The target was UDP-3-O-[3-hydroxymyristoyl] glucosamine N-acyltransferase from Enterobacterales.

Target sequence: MPSIRLADLAQQLDAELHGDGDIVITGVASMQSAQTGHITFMVNPKYREHLGLCQASAVVMTQDDLPFAKSAALVVKNPT

Starting antibody Fv, with heavy (HC) and light (LC) chains each numbered sequentially: VH: EVKLQESGPSLVKPSQTLSLTCSVTGDDINNVFISWIRQFPGNRLEYMGFVITDDYAKYNPSLKSRISITRDTSKNQYYLDLNSVTTEDTAVYYCANLSLDYWGQGTTVTVSS VL: DIELTQSPATLSVTPGNSVSISCRASQSVLSKDGENYLFWYQQKSHESPRLLIKYATELVSGIPSRFSGSGSGTDFTLSINSVETEDLAVYFCQQSFKPPYTFGGGTKLEIK

A model of the two together, with the target as the first chain:
């Protein structure tokens, strides 16, 4: 199964990595359904309080979202 | 075993839209992130872009607004659309995973009158 | 964009001899974590590219040990010790340090 290191994904997205770059990413899912190995995208700031319940290995977010991160994060200018 | 397979027309006329499909078998599309790459006559390779979700794709600036990469999770397929083609878009088109360590076989597209 | 310049464009070699292929990046591909985001590919006629070397120096599992990579920052080398006839191919370097990803122009290895 194809996979990608979180650090490599950060380079691909031109993102600032916060957390362990050796985390292996195998897929993408919604914040509600994400499991270990998934990334998810947090697009709407109202979901910041849900980050503590998210099981994703990493979350793509903006700089303004970063103080709410509970996992590894990929910080991008625009998550869309 | 995951397999990537490109498909689409082998001949497209100038000014038309080139539309290609990357079919994913052996895994769910949400577990297989795809890039598109093309190879011109003379071997030069160009990274075209990638897509992660229906709302997140990034493209090589050299292709500007001509390119769209999308997906359909119900069909387990990724798509490449390239608008307003010219003979300079003649190439072999590949889909590959994001880390570029697993490639499809490629499909040859000729743009000619 | 990071430009990758490969040299030479073509090599012709007798089996058993060794070759080196150069790749020069227009800017450094060394990340803050000490990884060089420089990769080497082999492409045989009528095939898709095949990854040989990750992160400038890491040999991919299943690739023969006669292949090796070296270099850091902007200057990189792919070496093939004791070239075999099956090594007839075009070789590309590729960077994944900064979007858009780019490839070198390729080096065609011919076997005498």
């Amino acid at each position: 199964m194809p996979s990608i290191r979180l650090a490599d994904l950060a380079q691909q997205l031109d993102a600032e990595l916060h957390g362990d770059g050796d985390i292996v990413i195998t897929g993408v899912a919604s914040m509600q359904s994400a499991q270990t190995g998934h990334i998810t995208f947090m697009v709407n700031p109202k979901y910041r309080e849900h980050l503590g319940l998210c099981q994703a290995s990493a979350v793509v977010m903006t700089q303004d979202d970063l103080p709410f991160a509970k996992s590894a994060a990929l910080v991008v200018k625009n998550p869309t | 075993e995951v397999k990537l397979q490109e498909s689409g027309p082998s001949l497209v006329k100038p000014s038309q839209t080139l539309s290609l499909t990357c079919s994913v078998t052996g895994d769910d599309i949400n577990n297989v992130f795809i890039s598109w790459i093309r190879q011109f006559p003379g071997n030069r390779l160009e990274y075209m872009g990638f897509v992660i979700t229906d709302d997140y794709a990034k493209y090589n600036p050299s292709l500007k607004s001509r390119i769209s990469i999308t997906r359909d999770t119900s069909k387990n397929q990724y798509y490449l659309d390239l608008n307003s083609v010219t003979t300079e878009d003649t190439a072999v088109y590949y889909c590959a995973n994001l880390s570029l360590d697993y490639w499809g076989q490629g499909t040859t597209v000729t743009v000619s009158s | 964009d990071i430009e990758l310049t490969q040299s030479p464009a073509t090599l012709s070699v007798t089996p058993g001899n060794s070759v080196s292929i150069s790749c020069r990046a227009s800017q450094s591909v060394l990340s803050k974590d000490g990884e060089n985001y420089l990769f080497w590919y082999q492409q045989k006629s009528h095939e898709s590219p095949r990854l040989l070397i990750k992160y400038a120096t890491e040999l991919v599992s299943g690739i023969p040990s006669r292949f090796s990579g070296s270099g850091s920052g902007t200057d990189f080398t792919l070496s093939i010790n004791s070239v075999e006839t099956e090594d007839l191919a075009v070789y590309f370097c590729q960077q994944s340090f900064k979007p858009p990803y780019t490839f070198g122009g390729g080096t065609k290895l011919e076997i005498k």

All structures and binding effects described here were model predictions, not experimental findings.

## Step 1: HC D55P

When HC D55P went into the binder, predicted affinity fell. In CDR-H2, HC Asp55 had only grazed target Thr80, and proline made no lasting contact. So small a loss hardly explained the drop; proline may have constrained the loop unfavorably.

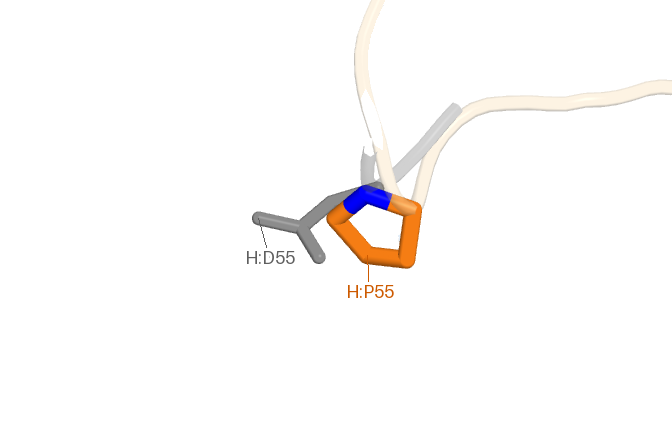
HC D55P, with the old side chain in gray and the new in orange; target residues, blue in these close-ups, were too distant to draw. Each close-up shows one of several predicted models, with close polar atoms joined by dashes; some don't hold up in repeat predictions, and the text doesn't count them.

## Step 2: HC Y56I and LC F97T

Modelled binding after HC Y56I/LC F97T was reduced. HC Tyr56 had lain against target Leu13, Phe41, Pro79 and Thr80, whereas isoleucine reached only Phe41 and Thr80. In CDR-L3, threonine lost the backbone hydrogen bond from LC Phe97 to target Gln11. Neighboring residues picked up contacts with target Leu13 and Gln11, apparently too little to compensate.

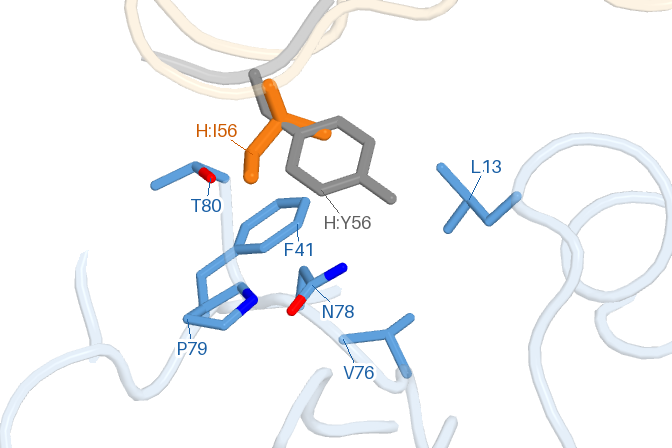
HC Y56I beside target Leu13, Phe41, Pro79 and Thr80.

## Step 3: LC Y101L

With LC Y101L, predicted binding came out far stronger, and this became the working design. Leucine in CDR-L3 gave up tyrosine's hydrogen bond to target Gln12 but still packed against it, now joined by LC Pro99. A compact nonpolar side chain may have fitted around this helical residue better than the ring did.

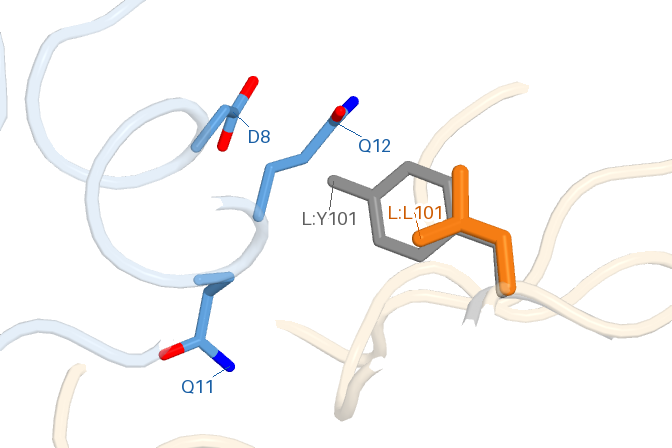
LC Y101L with target Asp8, Gln11 and Gln12.

## Step 4: LC D33E

The LC D33E variant was predicted to bind about as well as the working design and was not kept. The longer acid lost the CDR-L1 salt bridge from LC Asp33 to target Arg5. LC Glu35 took over that pairing, though close to the like-charged target Asp8, so the changes probably offset each other.

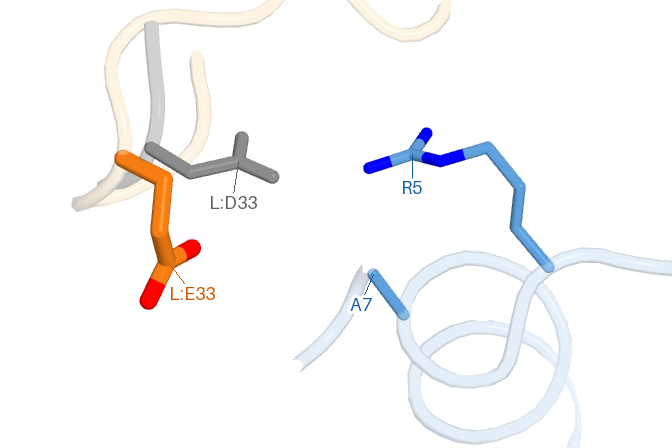
LC D33E near target Arg5 and Ala7.

## Step 5: HC V32I/Y56G

When HC V32I/Y56G was introduced, computed affinity fell sharply. Isoleucine in CDR-H1 reached target Pro2, which valine had not. Glycine, however, gave up all of HC Tyr56's packing, and HC Asn30 stopped resting on target Val28. Uncovering the largely hydrophobic patch beneath the ring was the likelier cause, although the substitutions were not separated.

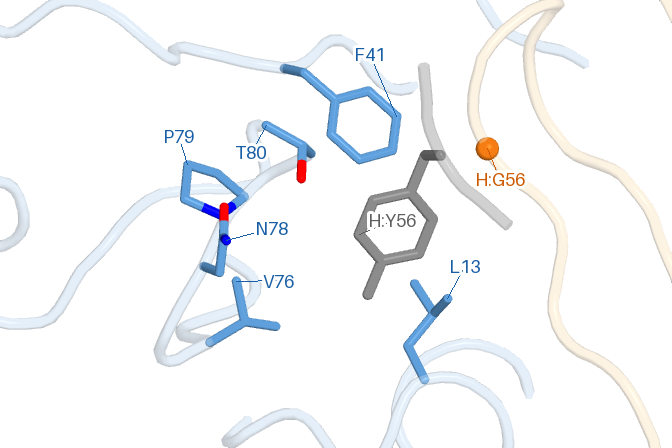
HC Y56G beside target Leu13, Phe41, Pro79 and Thr80.

## Step 6: HC N31I and LC F97L

Predicted binding after HC N31I/LC F97L was essentially unchanged, and the working design stood. Isoleucine shed HC Asn31's faint contacts with target Pro2, Thr26 and Gly27, while leucine lost the backbone hydrogen bond to target Gln11. HC Asn30 also lost its backbone bond and packing with target Val28. New contact between HC Phe33 and target Ile4 may have made up for some of this.

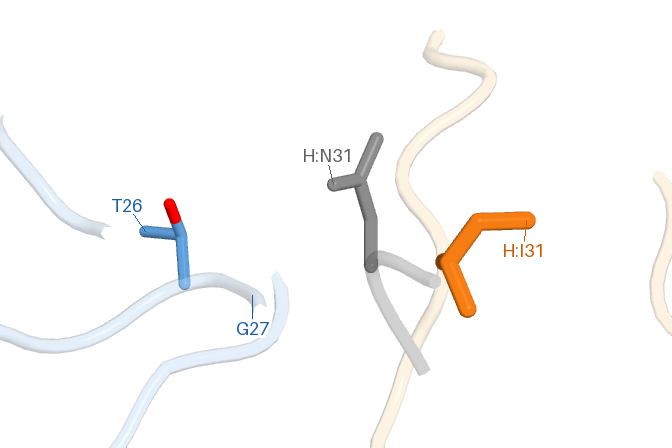
HC N31I near target Thr26 and Gly27.

## Step 7: LC F97L

With LC F97L alone, modelled binding came out about equal to the working design, so phenylalanine stayed. The backbone hydrogen bond to target Gln11 again gave way to a glancing contact, suggesting that neither that bond nor the ring contributed much.

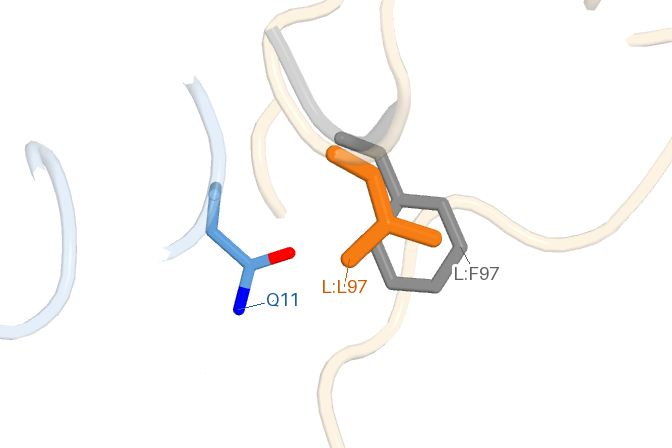
LC F97L beside target Gln11.

## Step 8: HC F33Y

The HC F33Y variant was predicted to bind far more weakly. In CDR-H1, phenylalanine had packed against target Ile25, Gly27 and Val28. Tyrosine added hydrogen bonds to the backbone of the last two but lost Ile25, and HC Asn30 no longer packed against target Val28. Accommodating the hydroxyl probably shifted the ring out of a snug nonpolar site.

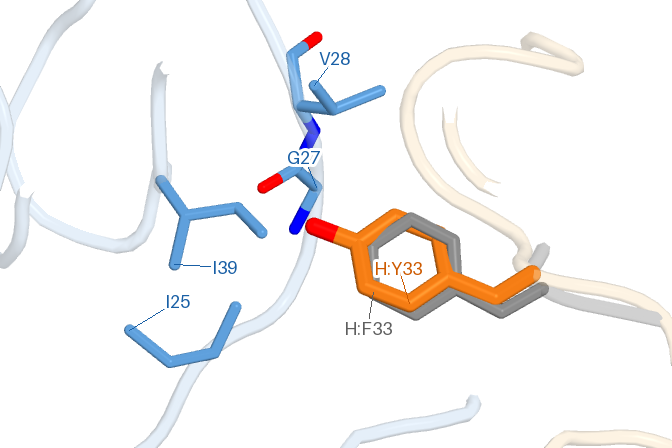
HC F33Y among target Ile25, Gly27, Val28 and Ile39.

## Step 9: HC Y56L

When HC Y56L was introduced, predicted affinity dropped. Leucine kept target Leu13 and Phe41 but missed Pro79 and Thr80. HC Lys58 gained contact with target Leu13, while HC Phe33 lost target Ile25. Hydrophobicity alone seemed insufficient without tyrosine's reach.

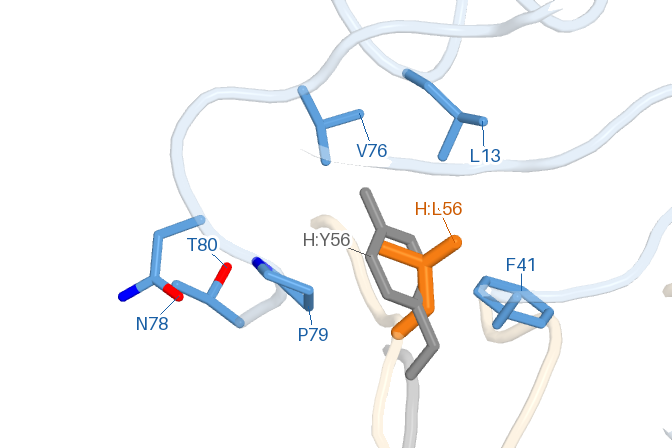
HC Y56L beside target Leu13, Phe41, Pro79 and Thr80.

## Step 10: HC Y56H

Computed binding after HC Y56H was weaker than for the working design. Histidine packed against target Phe41 and Thr80 and hydrogen-bonded to the Pro79 backbone, but lost Leu13. HC Asn30's packing against target Val28 also went. The smaller, more polar ring apparently covered too little of the patch.

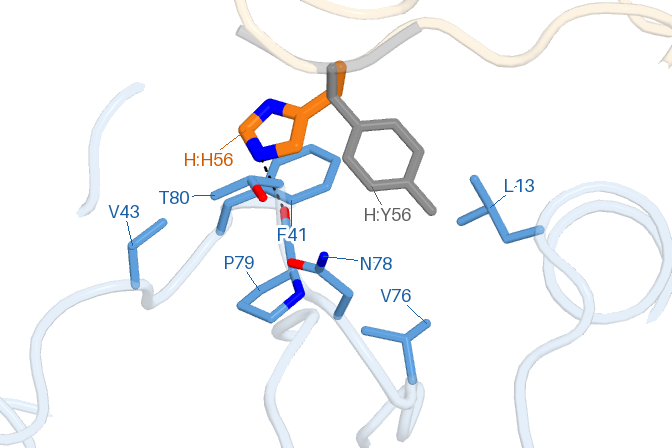
HC Y56H beside target Leu13, Phe41, Pro79 and Thr80.

## Step 11: HC K58R

With HC K58R, predicted binding came out stronger, and the substitution was carried forward. Lysine at this CDR-H2 position had made no consistent contact, whereas arginine hydrogen-bonded to the backbone of target Asn78 and Thr80. Its guanidinium group, with several donors, was plausibly better suited to bridging the carbonyls of that loop.

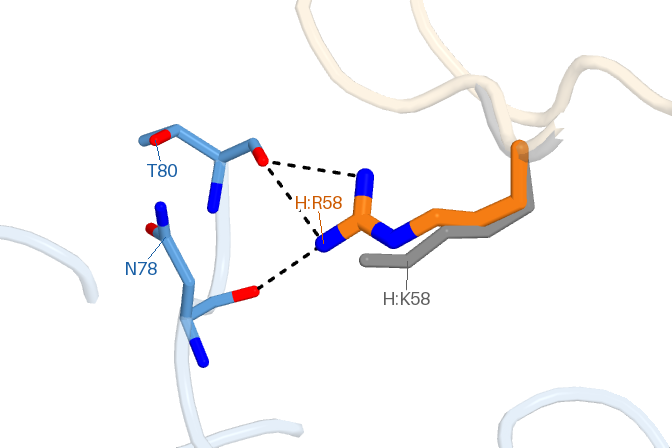
HC K58R with target Asn78 and Thr80.

## Step 12: HC I34G and LC D33R

The HC I34G/LC D33R variant was predicted to bind more tightly and became the working design. LC Asp33 had by then only brushed target Ala7. Arginine packed against target Ala7 and Gly21 and formed a salt bridge with Asp22, despite lying near the positive Arg5. HC position 34, in CDR-H1, had no stable target contact before or after.

Elsewhere, HC Tyr102 engaged target Met1 and Pro2, and LC Glu35 paired with target Arg5. HC Tyr47 and HC Phe50 let go of target Gln12, and HC Asn97 of target Pro2. The interface had rearranged, and neither substitution could be credited alone.

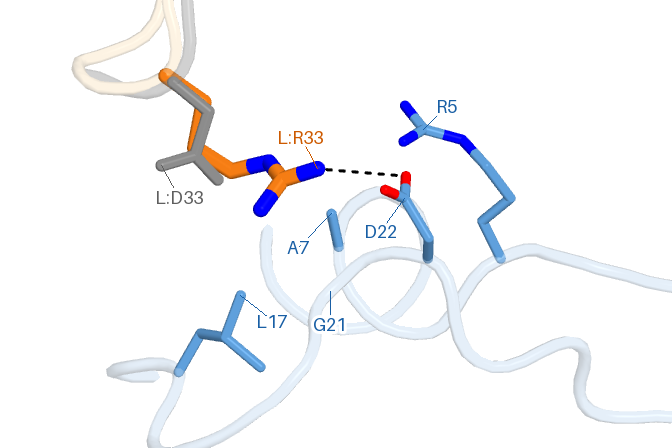
LC D33R near target Arg5, Ala7, Gly21 and Asp22.

## Step 13: LC R33A

When LC R33A was introduced, predicted affinity held, and arginine was retained. Alanine lost the packing and the salt bridge to target Asp22, but also removed the repulsion with target Arg5, and LC Glu35 no longer sat near target Asp22. These effects may have cancelled. The previous gain therefore seemed not to require arginine, leaving HC Gly34 or the removal of LC Asp33 as possible sources.

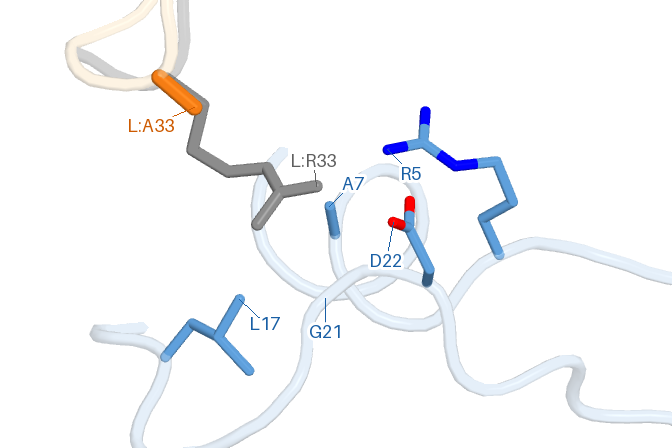
LC R33A near target Arg5, Ala7, Gly21 and Asp22.

## Step 14: HC I52S

Modelled binding after HC I52S was greatly reduced. In CDR-H2, isoleucine had spanned target Val28 and Phe41, while serine touched only Phe41. HC Asn30 and HC Thr53 also lost their packing against target Val28, as did HC Phe33 against target Ile39. The branched hydrophobic side chain probably held this whole cluster together.

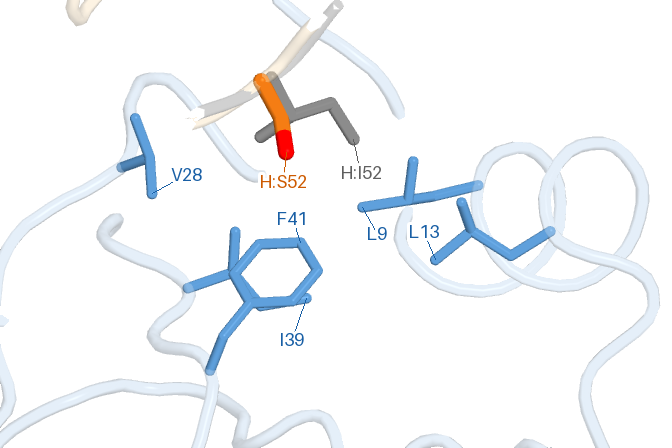
HC I52S among target Leu13, Val28, Ile39 and Phe41.

## Step 15: HC Y56W and LC R33Q

With HC Y56W/LC R33Q, predicted binding came out weaker than for the working design. Tryptophan kept target Leu13, Phe41 and Thr80, but traded packing against Pro79 for a hydrogen bond to its backbone. Glutamine kept none of LC Arg33's contacts. Since alanine had been tolerated there, tryptophan was the likelier cause, though it was not tested alone.

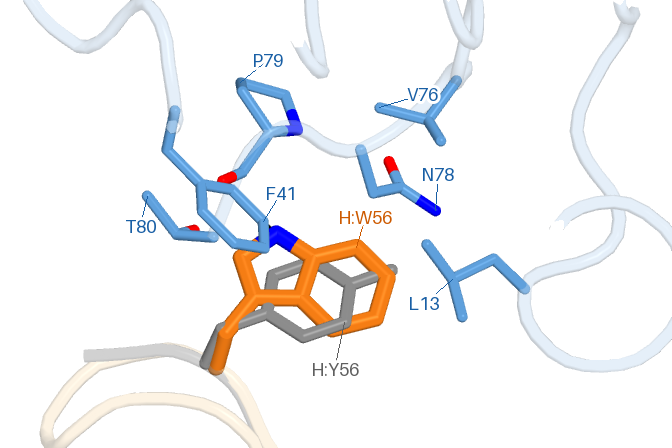
HC Y56W beside target Leu13, Phe41, Pro79 and Thr80.

## The resulting design and the target's preferences

The best design came from step 12 and carried HC I34G/K58R and LC D33R/Y101L. It was predicted to bind far better than the starting antibody, with a confidently modelled interface.

Final sequence: VH: EVKLQESGPSLVKPSQTLSLTCSVTGDDINNVFGSWIRQFPGNRLEYMGFVITDDYARYNPSLKSRISITRDTSKNQYYLDLNSVTTEDTAVYYCANLSLDYWGQGTTVTVSS VL: DIELTQSPATLSVTPGNSVSISCRASQSVLSKRGENYLFWYQQKSHESPRLLIKYATELVSGIPSRFSGSGSGTDFTLSINSVETEDLAVYFCQQSFKPPLTFGGGTKLEIK

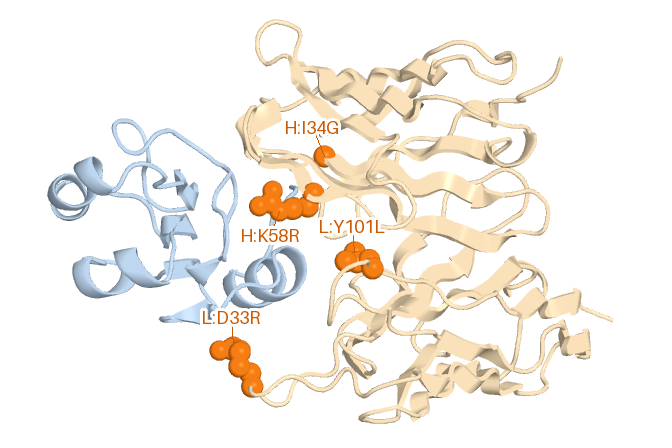
The whole final complex, with the target in pale blue, the binder in pale orange and side chains that differed from the start as orange spheres.

Above all, the predictions favored close hydrophobic packing over target Leu13, Ile25, Val28, Ile39 and Phe41. That meant phenylalanine at HC 33, a bulky nonpolar residue such as isoleucine at HC 52, and tyrosine at HC 56. Every replacement of HC Tyr56, alone or paired, lost packing against target Pro79 and lowered predicted binding. Arginine at HC 58 suited the nearby target backbone at Asn78 and Thr80.

On the target helix, the predictions favored leucine over tyrosine at LC 101, against Gln12. LC Tyr37 and LC Tyr55 hydrogen-bonded to target Asp8 in both the starting and final designs, but were never varied. LC 33 and LC 97 tolerated some change, and HC Gly34 was supported only as part of a pair.

The predictions argued against proline at HC 55, a small polar residue at HC 52, and trading nonpolar packing for extra hydrogen bonds at HC 33 or HC 56.